Interviewer: A phenylalanine on the last helix of our target, an ArsR family transcriptional regulator from Nitrososphaerota, meets two helices of a 76-residue minibinder.

The target sequence is: MIISSHKLKQAILSALADEEIVKILNCSMYRAIPVNNIIKECNIPHTTAYRKINWLLDKGLLLIDKIQITSDGKKYSLVRSVLKSLHVRYEYNNLIVEAEYNLDAAEKLTERFLSLK

The binder starts as: NDLNKPYPQEIIDAMTEAMRPLVVFIAEFARANGIGATEGARMAQELLRELDREREAFRREMRDHLENGDDDAAQQ

Modelled complex:
């Protein structure tokens, strides 16, 4: 699907330009993953990970699936990428962004929607 | 016929731009399950409220970990 929103295209470019955001998206593409696991698996500093995940949630590029409580009582949200793939082209002064949406995220959201009947 | 009505614009606008194609998917799925636009709008509003509460809870989680939770950084 071609992204037509200027704000969303800018958010996507900002995300792709950031090595740590790309790691977060890759870690969360195939399963919902706790934030503490992202920090450890992707080797991202704790403060940076929280700020960038908050930014991604604000832009709608991540979804929260549920909250995990660890044995020490700390709470970690499980997050999942909204996108599966992105293609960016710059041609003749045109910025073209194509996205493929993560259908697993769509199915989860639909199941939650139907549970509210 | 309530089944063929589009979702109210305010609900579509409450979703982020990245999630707008998912709104279309959810609307088609609701129709297939016999959910009309009025009931579907109510359910969508509740879902959006849940998503908003989760983002607010995440902001609290972030504050707690940034102000008091340095244990992962300290274990380097």
């Amino acid at each position: 699907m071609i992204i037509s929103s200027h704000k969303l295209k800018q958010a996507i470019l900002s995300a792709l330009a950031d090595e740590e955001i790309v790691k977060i998206l890759n870690c969360s593409m195939y399963r919902a993953i706790p934030v503490n696991n992202i920090i450890k698996e992707c080797n991202i500093p704790h403060t940076t990970a929280y700020r960038k995940i908050n930014w991604l949630l604000d832009k709608g590029l991540l979804l929260i699936d549920k909250i995990q409580i660890t044995s020490d009582g700390k709470k970690y949200s499980l997050v999942r990428s909204v996108l599966k793939s992105l293609h960016v082209r710059y041609e003749y002064n045109n910025l073209i962004v194509e996205a493929e949406y993560n259908l697993d995220a769509a199915e989860k959201l639909t199941e939650r929607f139907l549970s509210l009947k | 016929n309530d089944l063929n009505k589009p979702y109210p614009q305010e609900i579509i606008d409450a979703m982020t731009e990245a999630m707008r194609p998912l709104v279309v998917f959810i609307a088609e799925f609701a129709r297939a399950n016999g959910i009309g636009a009025t009931e579907g709008a109510r359910m969508a509003q509740e879902l959006l409220r849940e998503l908003d509460r989760e983002r607010e809870a995440f902001r609290r989680e972030m504050r707690d970990h940034l102000e008091n939770g340095d244990d992962d950084a300290a274990q380097q």

What evidence do we have about mutations in this binder?

Designer: Every structure and outcome here is a computed prediction, with no binding measurements behind it.

Interviewer: Would a design with E17->S and G40->F lose grip on the target?

Designer: No, its predicted grip tightens, and both mutations are kept. G40, in binder helix 3, only grazes target F113, whereas F40 rests against it, plausibly filling a hydrophobic gap. In helix 1, S17 gives up a faint contact with target K7. Neither mutation is tested alone.

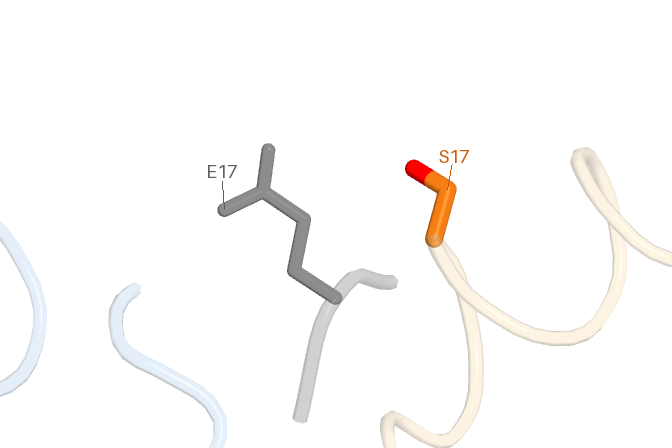
E17->S, with the old binder laid onto the new pose, the old side chain gray and the new orange; target residues, elsewhere blue, are too distant to draw. Each close-up shows one of several predicted models, with close polar atoms joined by dashes; only those that persist from model to model count as bonds in the text.

Interviewer: Do F40->L and M62->T undermine the best design so far?

Designer: Yes, predicted binding weakens, so both are dropped. L40 still meets target F113, while T62, further along helix 3, keeps target Y50 and trades packing against target N54 for a hydrogen bond. The smaller side chains may bury less surface.

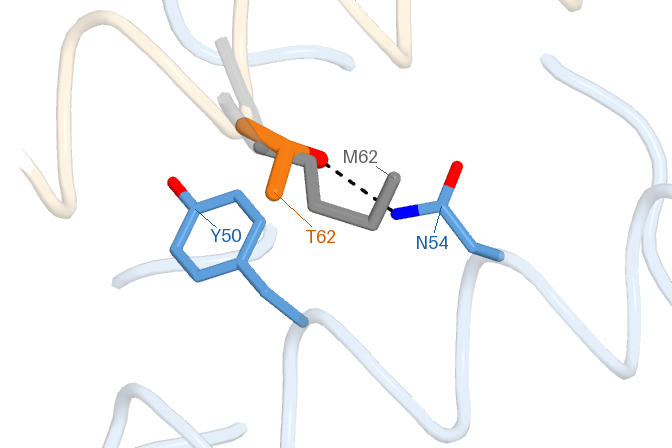
M62->T beside target Y50 and N54.

Interviewer: Does a design with R20->G and F29->A bind more tightly than the best so far?

Designer: Yes, more tightly in the prediction, and both carry forward. Binder loop residue R20 hardly reaches target K59, but G20 forms a backbone-to-backbone hydrogen bond with target G60, perhaps because glycine turns more freely. In helix 2, A29 largely surrenders the phenylalanine's contact with target T110, while neighbouring A30 gains target F113.

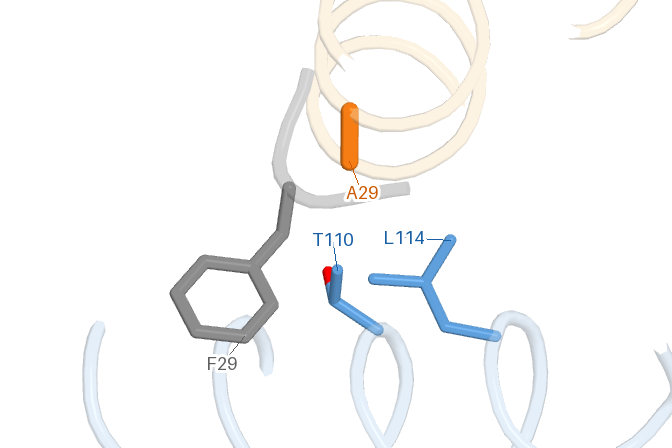
F29->A beside target T110 and L114.

Interviewer: Would P21->N with E46->Q loosen the grip?

Designer: No, the modelled grip stays about the same, and neither is kept. At the start of helix 2, N21 holds target Y101 but exchanges target L8 and V82 for M1 and I3. In helix 3, Q46 meets target L116 as the glutamate does, so that charge seems dispensable.

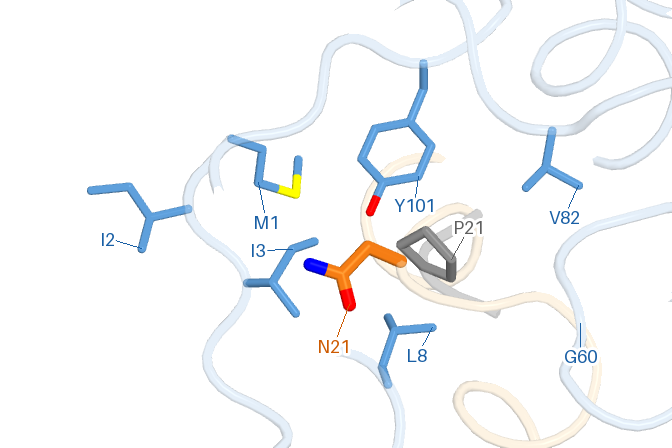
P21->N among target residues including M1, I3, L8, V82 and Y101.

Interviewer: Do F25->P and L66->M undermine what the binder already does well?

Designer: No, they are predicted to build on it, and both stay. P25 retains target Y101 and A106 but lets go of L103, and nearby binder P21 shifts from target L8 to M1 and L83. Shedding the ring may let the start of helix 2 settle differently. Late in helix 3, M66 touches target T47 just as leucine does.

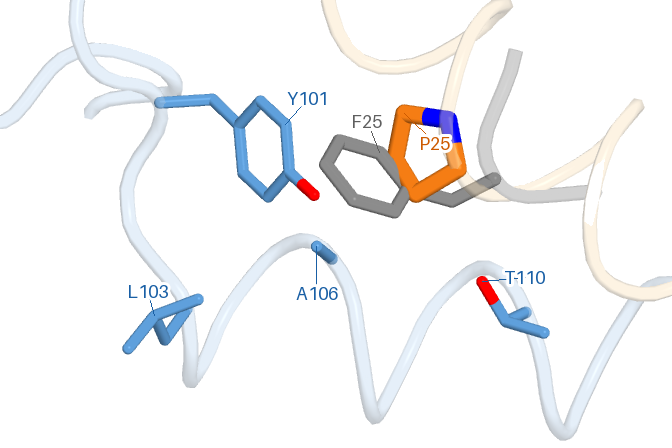
F25->P beside target Y101, L103, A106 and T110.

Interviewer: Do P21->I and P25->S make binding tighter?

Designer: No, computed binding is about as tight, so the prolines remain. I21 keeps target L83 and Y101, swapping M1 and V82 for I3. S25 loses target A106 but hydrogen-bonds to target T110, which may compensate.

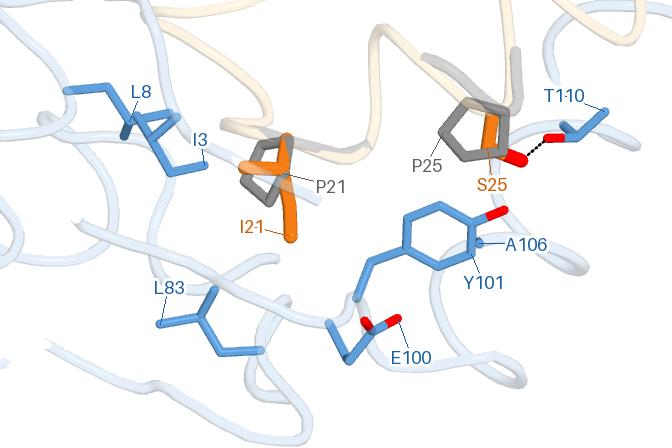
P21->I and P25->S with target residues including I3, L83, Y101, A106 and T110.

Interviewer: Would a design with M43->A and A44->L lose grip?

Designer: Yes, its expected grip loosens, and it is set aside. In helix 3, M43 spans target F113, L114, L116 and K117, and alanine no longer reaches L114. L44 closes on target F113, but the binder's backbone bonds to target G60 disappear. Moving bulk one position along may tilt the binder.

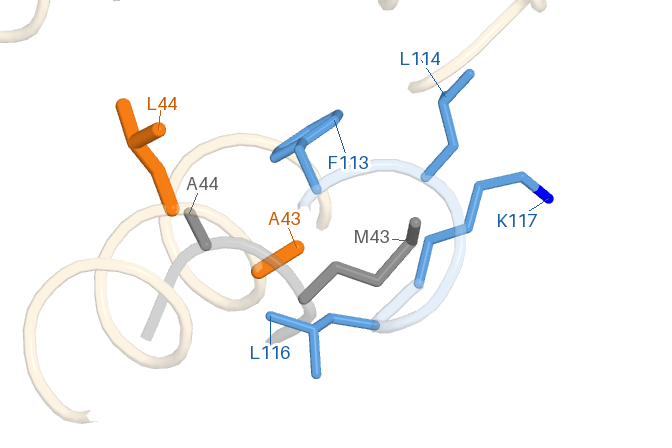
M43->A and A44->L beside target F113, L114, L116 and K117.

Interviewer: Do F58->T and H65->L undermine the best design so far?

Designer: No, this design keeps pace in the prediction, without replacing it. In helix 3, F58 covers a broad target patch including V35, Y50, I53 and L57, whereas T58 touches target I64 and hydrogen-bonds to target S77. L65 leaves target H46 and Y50 for N36. The contacts don't explain why losing so much packing costs so little.

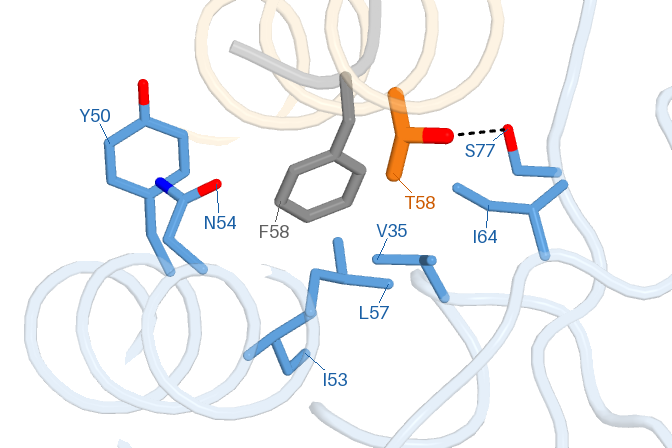
F58->T among target residues including V35, Y50, I53, L57, I64 and S77.

Interviewer: Is binding tighter with E39->D and D71->A?

Designer: No, predicted affinity is similar, and neither is adopted. The shorter D39, in helix 3, loses target K117, and loop residue A71 loses a glancing contact with target H46. Both contacts appear peripheral.

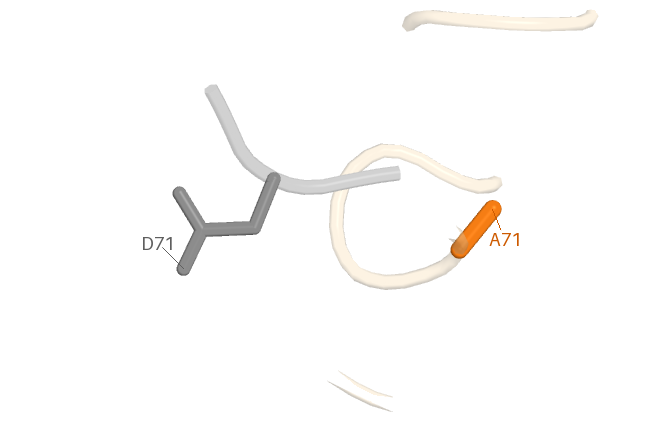
D71->A, with the old binder laid onto the new pose and no target residue near enough to draw.

Interviewer: Would I35->T and D70->N cost any grip?

Designer: No, the computed grip holds about level, and both loop positions stay as they are. T35 replaces packing against target K117 with a hydrogen bond, plausibly an even trade, since lysine offers both a carbon chain and a polar tip. N70 loses only marginal contacts with target H46 and T47.

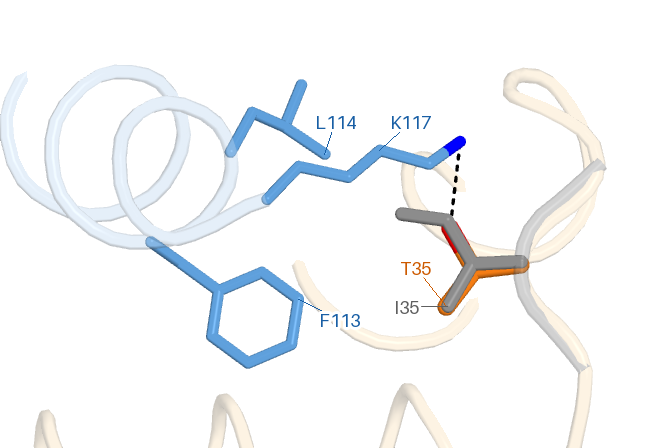
I35->T beside target F113, L114 and K117.

Interviewer: Do I26->Y and E54->V undermine the interface?

Designer: Yes, predicted binding is far weaker, and both are rejected. Y26, in helix 2, meets the same target L109, T110 and F113 as isoleucine, but its larger ring may crowd them. V54, in helix 3, keeps target I64 and loses the salt bridge to target R112. Binder helix 1 also loses contacts. Either mutation could be responsible.

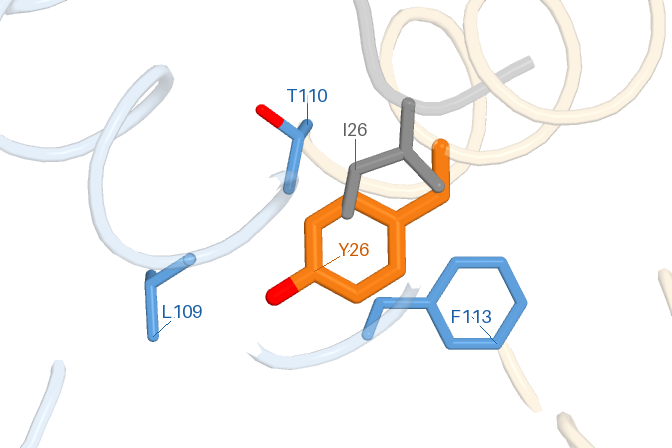
I26->Y beside target L109, T110 and F113.

Interviewer: Does a design with I26->Q and D72->I bind more tightly?

Designer: No, about as tightly as modelled, so it is not carried forward. Q26 preserves isoleucine's packing partners and adds hydrogen bonds to target T110, suggesting that a flexible polar chain can fit here. In the binder's tail, I72 moves from target P45 to H46.

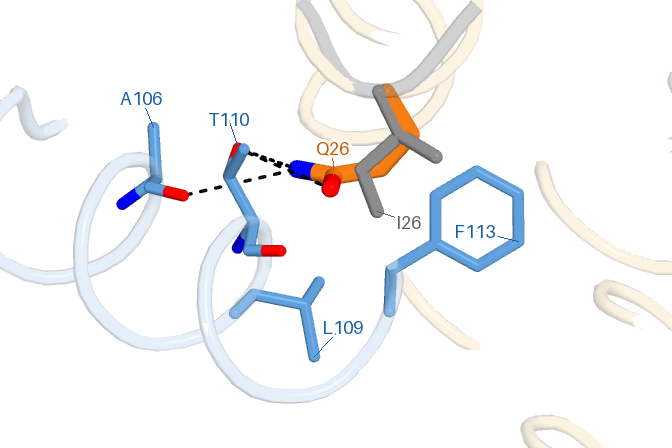
I26->Q beside target A106, L109, T110 and F113.

Interviewer: Would the grip slip with E46->A and M66->L?

Designer: No, it is predicted to stay much the same, so binder E46 and M66 remain. A46 still touches target L116, and L66 still touches target T47. Since leucine returns without evident cost, the earlier gain may owe more to F25->P than to L66->M.

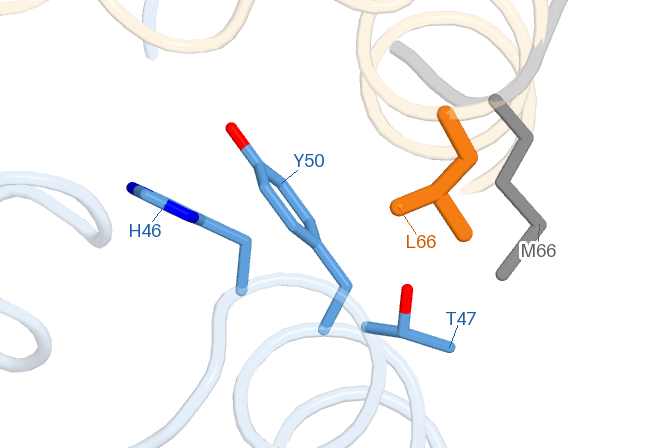
M66->L beside target H46, T47 and Y50.

Interviewer: Do S17->Q and R59->L undermine the best design so far?

Designer: No, computed binding keeps pace, and neither is retained. Q17 preserves the backbone bond to target G60 and adds a hydrogen bond to the backbone of target D58. L59, in helix 3, loses arginine's salt bridge to that aspartate, but binder R55 forms one instead, possibly covering the loss.

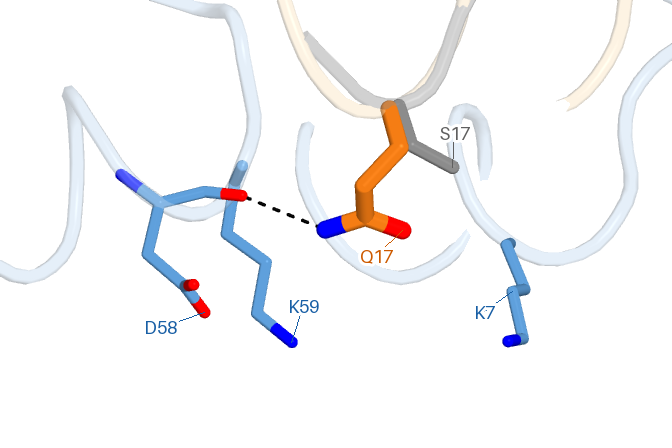
S17->Q beside target K7, D58 and K59.

Interviewer: Do E39->A and D72->I give tighter binding?

Designer: No, expected affinity is about equal, and both are left out. A39 loses target K117 and I72 loses target P45, with no lasting replacements, so these acidic side chains probably contribute little.

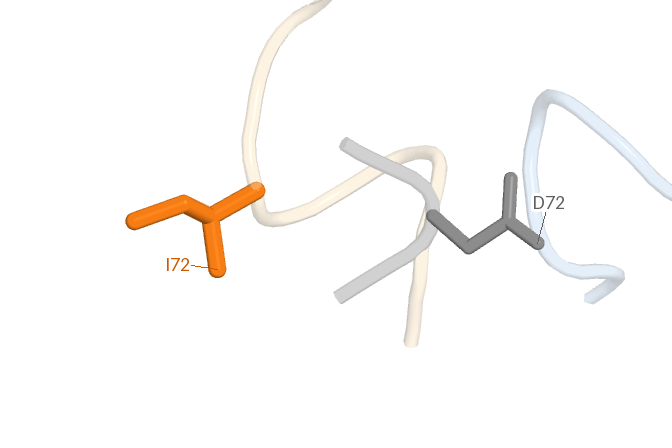
D72->I, with the old binder laid onto the new pose and no target residue near enough to draw.

Interviewer: Would a design with E50->F and H65->Y lose grip?

Designer: No, its predicted grip is about the same, and it is not taken up. In helix 3, F50 lies against target R112 in place of a salt bridge, and binder E54 loses its bridge too. An aromatic ring against arginine may offset that. Y65 keeps target H46 and Y50 but moves its hydrogen bond from Y50 to target N36.

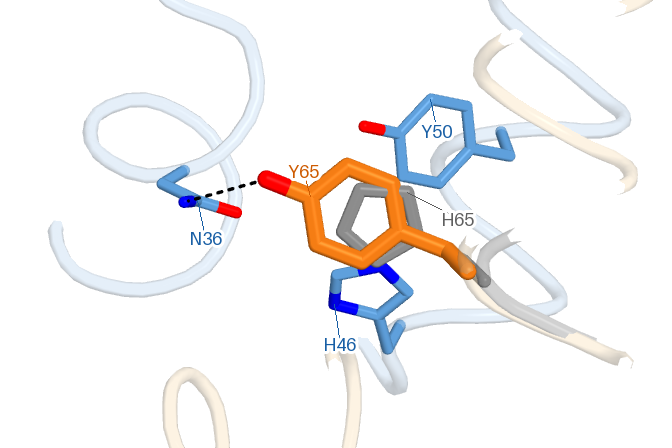
H65->Y beside target N36, H46 and Y50.

Interviewer: Which design is best overall?

Designer: The one carrying E17->S, R20->G, F25->P, F29->A, G40->F and L66->M. It is predicted to bind far better than the start, with a confidently modelled interface.

Its sequence is: NDLNKPYPQEIIDAMTSAMGPLVVPIAEAARANGIGATEFARMAQELLRELDREREAFRREMRDHMENGDDDAAQQ

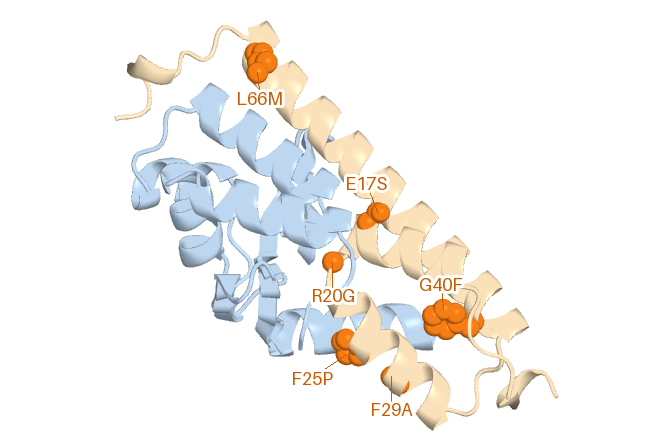
The final complex, with the target pale blue, the binder pale orange and side chains that differ from the start as orange spheres.

Interviewer: What does this target want from a binder?

Designer: The predictions favor hydrophobic cover around target L109 and F113, supplied by binder L22, I26, F40, M43 and L47. They also favor glycine at binder position 20, bonded to the backbone of target G60, and small side chains at 25 and 29. Binder F58, E61, M62 and H65 surround target Y50, although 58 and 65 tolerate replacement, as do 39, 46 and the acidic tail.

Because the mutations come in pairs, the warnings do too. Avoid shrinking binder positions 40 and 62 together, shifting bulk from 43 to 44, and above all combining tyrosine at 26 with valine in place of the glutamate at 54.